The binder covers a helical face of the FAD assembly factor SdhE from the Terrabacteria group, where an exposed tryptophan and several leucines lie among charged side chains. The binder itself is a helical miniprotein of 94 residues. All structures and effects here come from computational prediction, and none has been confirmed by experiment.

Target sequence: MNPQLLRHLWSLVERSQSSHLLALDDHGLVCWLLEQFVGQQPINQSEADQLHHYIRDKIPLIRDLAQEH

Starting binder: PSAAELLRRYAERGDEAALREIVRRLERADREELESIVRQLSSVYRELAREVAGHPDASRELLSLAEISVHHPVSVIEAFVKRAGRIFRRAMAQ

Structure prediction before any mutation:
């Protein structure tokens, strides 16, 4: 996946309110982050699919980061 | 001690001072040093994944966490290190 997409995703995660991230179930968390991401940066379908799988794979890490912040 | 040695201390024994030193080095690193540290961390995670191959879910998640990048914020790299350590210690305790 493009390093710039990774940088923007993790920046989005860090800017997001931790209480909101932690309130979402797996599906809700993936969908919400994708919606926020696409709203800030247009991406093609291949990039959206890669990002969807990446977020799903990183859900535990995203929650750990939200809990620590 | 190398970043690899510090990471092993943290992963194996929960050495919080080792974790703090990794973070301190990441915060102060120039690009060349940052790349070297990230490479060492990723390499150690792949080694740890092999050590817990008897626990496939733990091994798979450690390999996923080895996908750290110089483009990750230091706070995110720290989260990768902390989670990898917990996964490894839990697997070794079973």
């Amino acid at each position: 996946m493009n390093p710039q997409l990774l940088r923007h995703l993790w920046s989005l995660v860090e800017r997001s309110q931790s209480s909101h991230l932690l309130a979402l179930d797996d599906h809700g968390l993936v969908c919400w982050l994708l919606e926020q991401f696409v709203g800030q940066q247009p991406i093609n379908q291949s990039e959206a699919d890669q990002l969807h799988h990446y977020i799903r794979d990183k859900i535990p890490l995203i929650r750990d980061l939200a809990q620590e912040h | 001690p190398s970043a690899a040695e510090l990471l092993r201390r943290y992963a194996e024994r929960g050495d919080e001072a080792a974790l703090r030193e990794i973070v301190r080095r990441l915060e102060r690193a120039d690009r060349e040093e940052l790349e070297s540290i990230v490479r060492q961390l990723s390499s150690v995670y792949r080694e740890l994944a092999r050590e817990v191959a008897g626990h496939p879910d733990a091994s798979r998640e450690l390999l996923s966490l080895a996908e750290i990048s110089v483009h990750h914020p230091v706070s995110v790299i720290e989260a990768f290190v902390k989670r990898a350590g917990r996964i490894f210690r839990r697997a070794m305790a079973q």

Each design is compared with the parent sequence, meaning the best one so far. Changes are always in the binder.

The first design has threonine in place of Ser75 and tryptophan in place of Phe80, and its predicted interaction is weaker. In the parent, both sit in helix 5, where Ser75 hydrogen-bonds to the target's Glu14 and Phe80 rests on its Lys58 and Leu61. The larger ring may not fit, but the variant has no reliable pose to check, and the starting sequence stays.

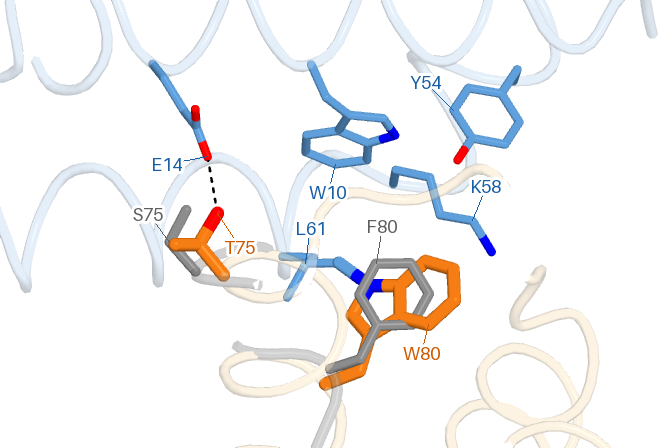
Tryptophan for Phe80 and threonine for Ser75 near target Trp10, Glu14, Lys58 and Leu61, with old side chains gray, new ones orange and target residues blue. Only one of the repeated predictions is pictured each time, with dashes for its possible hydrogen bonds; a bond that most other predictions lack is treated as absent in the text.

With histidine in place of Val76, valine in place of Ala79 and tyrosine in place of Arg86, the binder is expected to lose much affinity. These helix 5 residues originally meet the target's Trp10, Leu65 and Asp64, respectively. Crowding at the two small hydrophobic positions is plausible, though the complex is too uncertain to say.

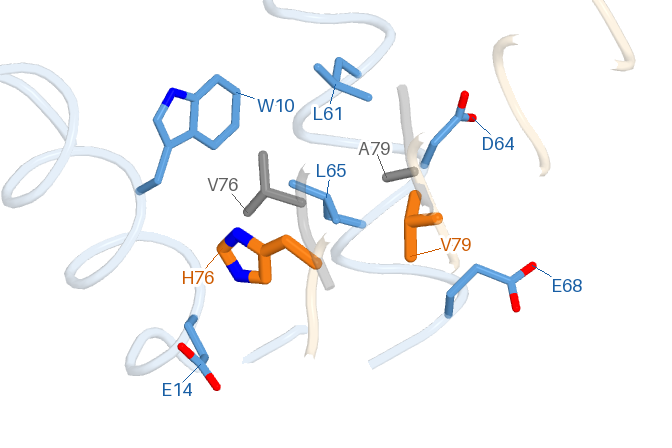
Histidine for Val76 and valine for Ala79, with target Trp10, Leu61 and Leu65.

For tyrosine in place of Ser64 and isoleucine in place of Val76, the predicted binding outlook is strongly negative. Ser64, in helix 4, hydrogen-bonds to the target's Asp57 and Lys58, and tyrosine would hold its hydroxyl much farther out. Isoleucine also adds bulk against the target's Trp10. No dependable pose emerges, so either could be responsible.

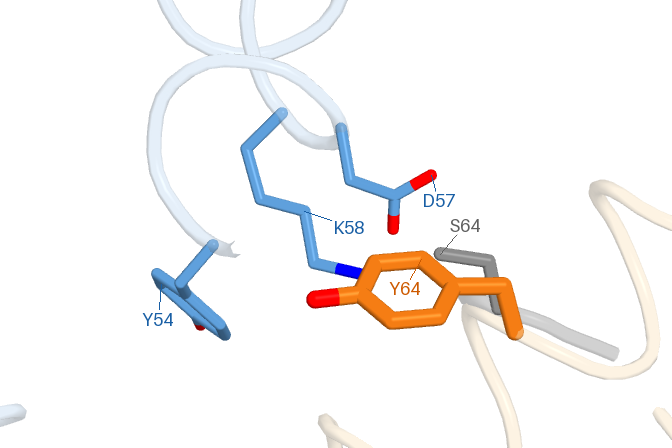
Tyrosine for Ser64, overlaid on the parent's pose beside target Tyr54, Asp57 and Lys58.

Putting tyrosine in place of both His71 and Lys82 makes the modelled interaction much weaker. His71, in the loop before helix 5, leans on the target's Pro3, while Lys82 forms a salt bridge with its Glu68. Tyrosine cannot supply that charge, but the uncertain structure leaves the cause open.

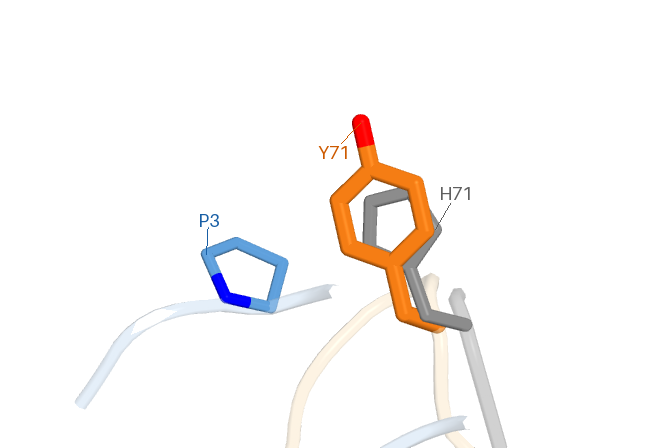
Tyrosine for His71 next to target Pro3.

A design with aspartate in place of His71 and phenylalanine in place of Ser75 is predicted to gain affinity, and it becomes the parent. Asp71 keeps the contact with the target's Pro3 and adds a salt bridge to its Arg7. Phe75 trades serine's hydrogen bond for packing against the target's Glu14 and Leu65. Together these apparently outweigh two losses elsewhere, binder Glu67's salt bridge to Lys58 and binder His72's hydrogen bond to Trp10.

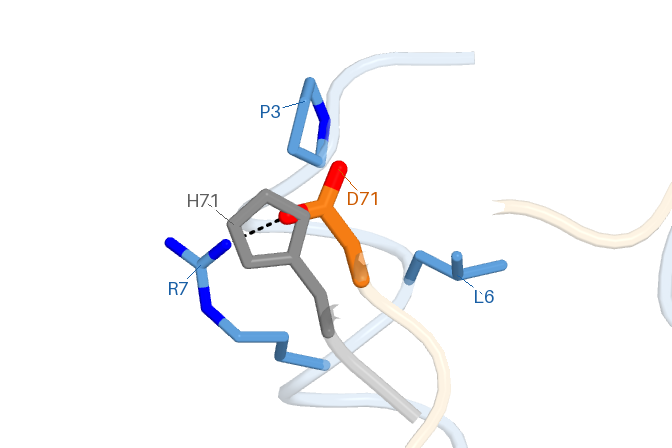
Aspartate for His71 among target Pro3, Leu6 and Arg7.

Next come arginine in place of Glu78 and methionine in place of Phe80, with a strongly positive computed outlook. Both are carried forward. Glu78 has no stable contact, whereas Arg78 just reaches the target's Glu68, and Met80 sits on the target's Leu61 as phenylalanine did. Such modest differences hardly explain the size of the gain. Reversing a negative charge near an acidic patch may help, as may methionine's flexibility.

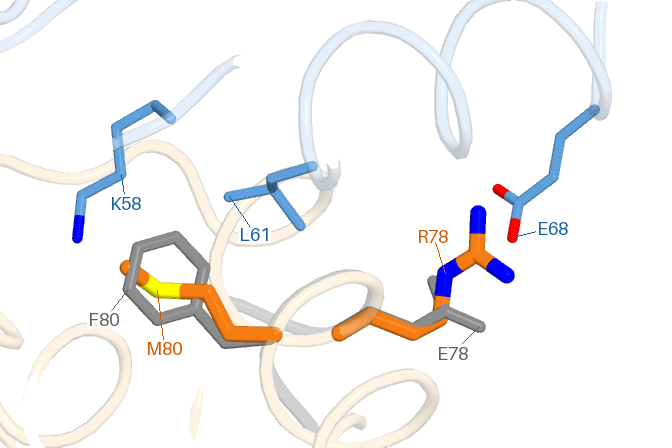
Methionine for Phe80 and arginine for Glu78, with target Lys58, Leu61 and Glu68.

Proline in place of Glu61, together with threonine in place of Val76, weakens the predicted interaction, so neither is kept. Position 61, in helix 4, loses a faint contact with the target's Pro60, and proline may disturb that helix. Thr76 still meets the target's Trp10, but brings a polar hydroxyl to a hydrophobic spot.

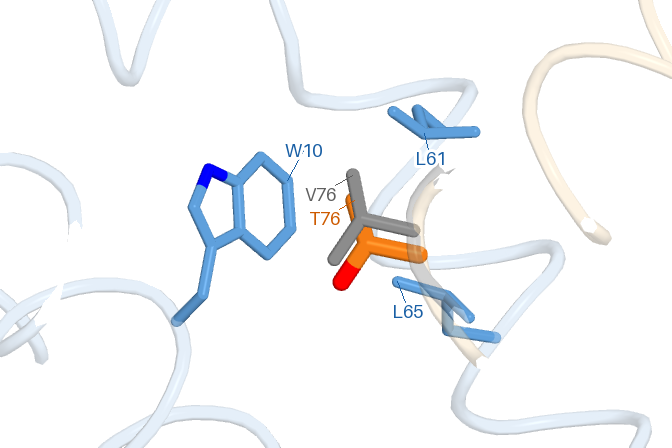
Threonine for Val76 near target Trp10, Leu61 and Leu65.

The design with lysine in place of Glu61 and glutamine in place of Arg86 is expected to lose a great deal of affinity. Lys61 no longer grazes the target's Pro60, and neutral Gln86 gives up the salt bridge to its Asp64. How much belongs to that bridge, and how much to the charge reversal at 61, is unresolved.

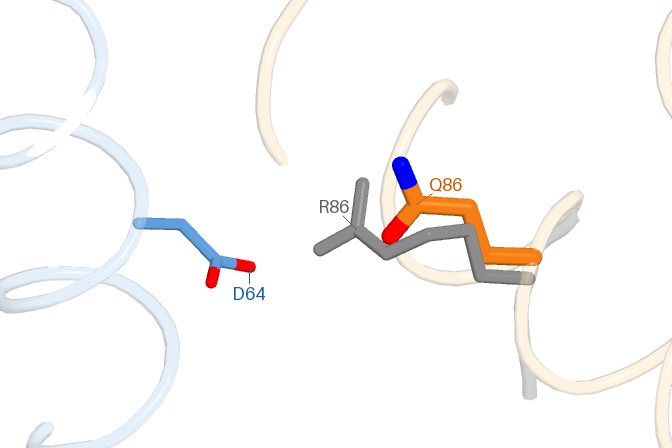
Glutamine for Arg86 opposite target Asp64.

With histidine in place of Ser69, asparagine in place of Asp71 and leucine in place of Arg86, the modelled outlook is negative. In the loop, His69 makes fuller contact with the target's Leu6, while Asn71 stays on its Pro3 but holds Arg7 by a hydrogen bond instead of a salt bridge. Leu86 leaves the target's Asp64. The binder's Arg78 now pairs with Glu68 and its Ala79 touches Leu61, seemingly without making up the difference. The parent stays.

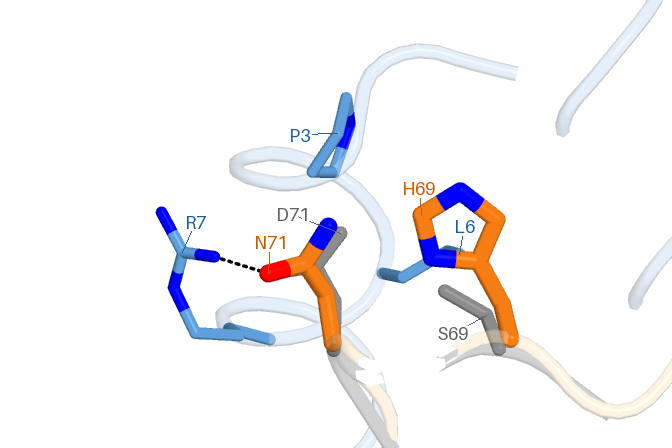
Asparagine for Asp71 and histidine for Ser69, facing target Pro3, Leu6 and Arg7.

Arginine in place of His72 and tyrosine in place of Arg78 make the computed interaction far weaker. In the parent, the loop residue His72 lies against the target's Leu6 and hydrogen-bonds to its Tyr54. A long, charged side chain may suit that largely nonpolar setting poorly, and Tyr78 removes the positive charge near the target's Glu68. There is no trustworthy pose to settle it.

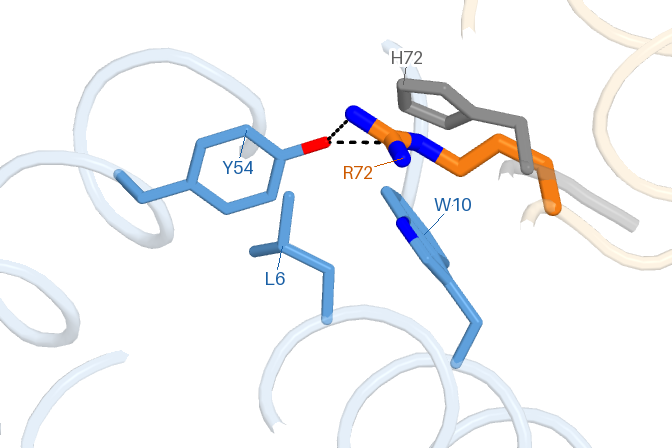
Arginine for His72 among target Leu6, Trp10 and Tyr54.

With tryptophan in place of Phe75 and lysine in place of Met80, predicted affinity falls sharply. The variant cannot be placed with confidence. Tryptophan may be too large for the space by the target's Glu14 and Leu65, and lysine would bring a charge onto its hydrophobic Leu61.

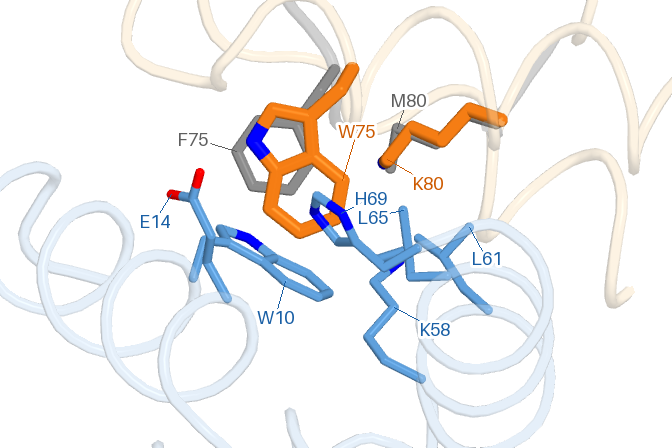
Tryptophan for Phe75 and lysine for Met80, with target Trp10, Glu14, Leu61 and Leu65.

Tyrosine in place of Ser64, now paired with asparagine in place of Arg83, has a very poor predicted outlook. Arg83 lies along the target's Pro60 and pairs with its Asp64, jobs for which asparagine is short and uncharged. The pose is again unreliable. Both designs with Tyr64 fare badly, which suggests that the site by the target's Asp57 prefers serine, though neither isolates the change.

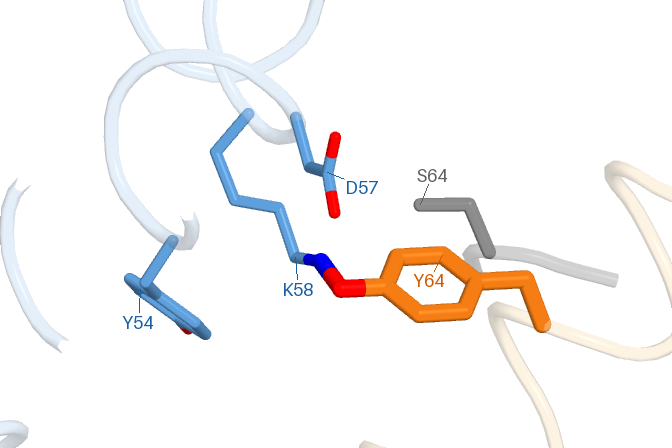
Tyrosine for Ser64 beside target Tyr54, Asp57 and Lys58.

Alanine in place of Glu61 and phenylalanine in place of Arg86 leave the modelled interaction about as strong as before, and the parent is retained. Neither new residue holds a steady contact, while the binder's Arg78 gains a salt bridge to the target's Glu68. The bridge from Arg86 to the target's Asp64 thus looks dispensable here, so its loss alone probably does not explain the earlier declines.

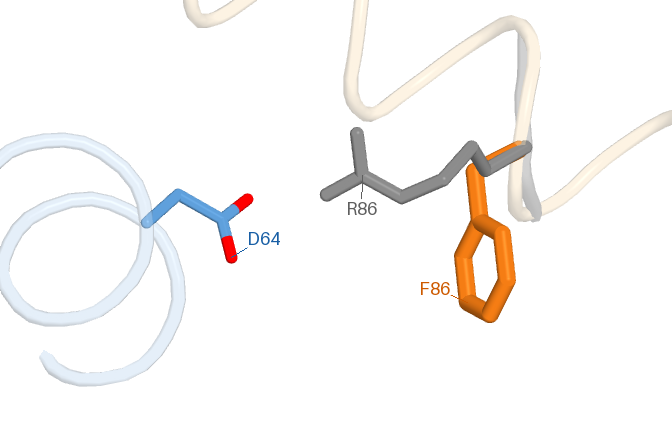
Phenylalanine for Arg86 opposite target Asp64.

The design with tyrosine in place of Leu65 and leucine in place of Pro73 is expected to bind much more weakly. The binder's Leu65, in helix 4, only brushes the target's Lys58, but Pro73 rests on its Trp10. Proline may both cover that ring and shape the loop, although no credible pose is available to confirm this.

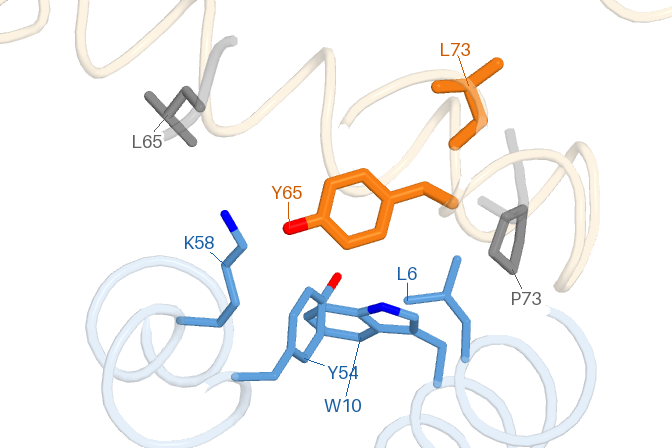
Tyrosine for Leu65 and leucine for Pro73, overlaid on the parent's pose near target Leu6, Trp10, Tyr54 and Lys58.

For leucine in place of each of Tyr45, Val52 and His72, the predicted outlook is positive, and this becomes the parent. Leu72 exchanges histidine's contacts with the target's Leu6 and Tyr54 for packing on its Trp10, a natural partner for an aliphatic side chain. The binder's Arg78 also bridges to Glu68, and its Ala79 reaches Leu61. Positions 45 and 52, in helix 3, have no lasting target contact before or after, but could contribute through the fold.

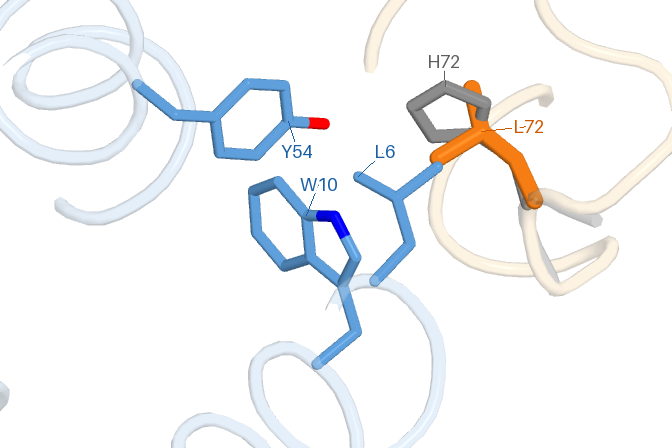
Leucine for His72 among target Leu6, Trp10 and Tyr54.

Threonine in place of Asp71 and alanine in place of Val76 greatly weaken the predicted interaction. Position 71 moves from the target's Pro3 to its Leu6, and position 76 from its Trp10 to its Leu65. The binder's Ser64 gains a hydrogen bond to Lys58, and its Ile68 meets Tyr54 and Lys58. However, its Phe75 leaves Trp10, and its Ala79 and Met80 leave Leu61. The binder appears to shift at the expense of its central hydrophobic packing.

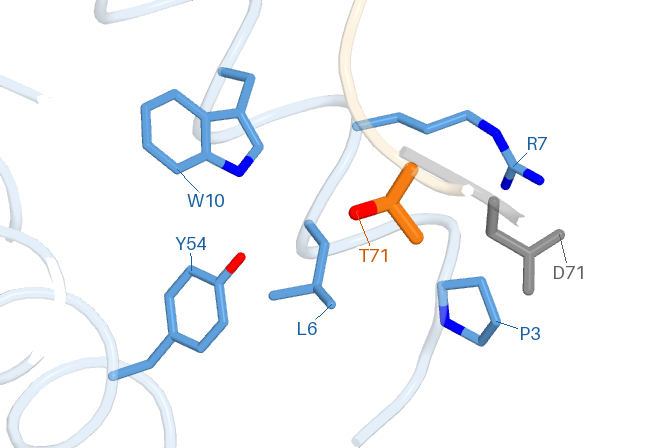
Threonine for Asp71, with target Pro3, Leu6, Arg7 and Trp10.

With valine in place of Asp71 and arginine in place of Val76, the binder is predicted to lose much of its affinity and has no well-defined pose. Valine removes the negative charge near the target's Pro3 and Arg7, while arginine probably brings too much length and charge to the spot against its Trp10.

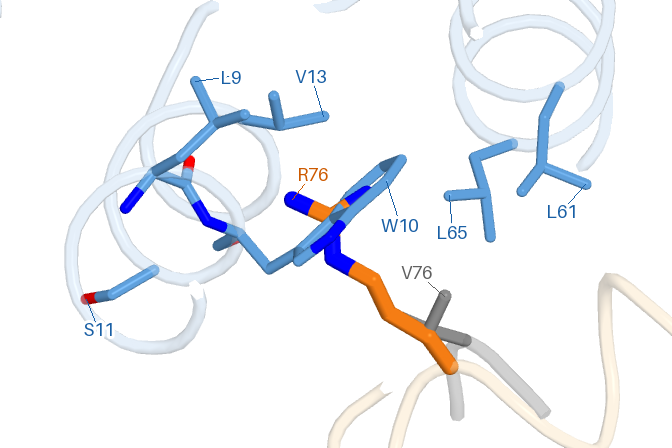
Arginine for Val76, overlaid on the parent's pose near target Trp10, Leu61 and Leu65.

The best design overall therefore carries Leu45, Leu52, Asp71, Leu72, Phe75, Arg78 and Met80. Its interface is modelled with confidence, and its predicted binding is far better than that of the starting binder.

Final binder: PSAAELLRRYAERGDEAALREIVRRLERADREELESIVRQLSSVLRELARELAGHPDASRELLSLAEISVDLPVFVIRAMVKRAGRIFRRAMAQ

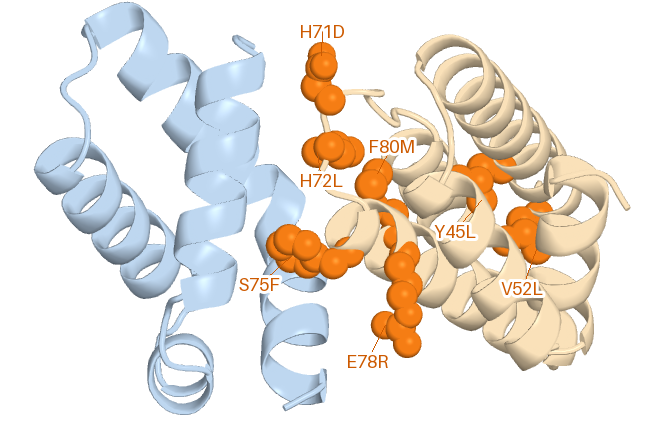
The whole final complex, with the target pale blue, the binder pale orange and side chains that differ from the start as orange spheres.

The predictions favor a hydrophobic center, with binder Leu72, Pro73, Phe75 and Val76 gathered on the target's Trp10, and Ala79 and Met80 covering its Leu61 and Leu65 patch. Valine looks well matched at 76, since every design replacing it does worse, though always alongside other changes.

Around that center, they favor positive side chains at binder positions 78, 82 and 83, facing the target's Glu68 and Asp64, with Arg86 apparently more negotiable. They also favor a small hydrogen-bonding residue at 64, by the target's Asp57, and aspartate at 71, by its Pro3, although the bridge to Arg7 does not persist in the final model. The changes to avoid, on this paired evidence, are charges at 72, 76 or 80, tryptophan at 75 or 80, tyrosine at 64 and the loss of Pro73.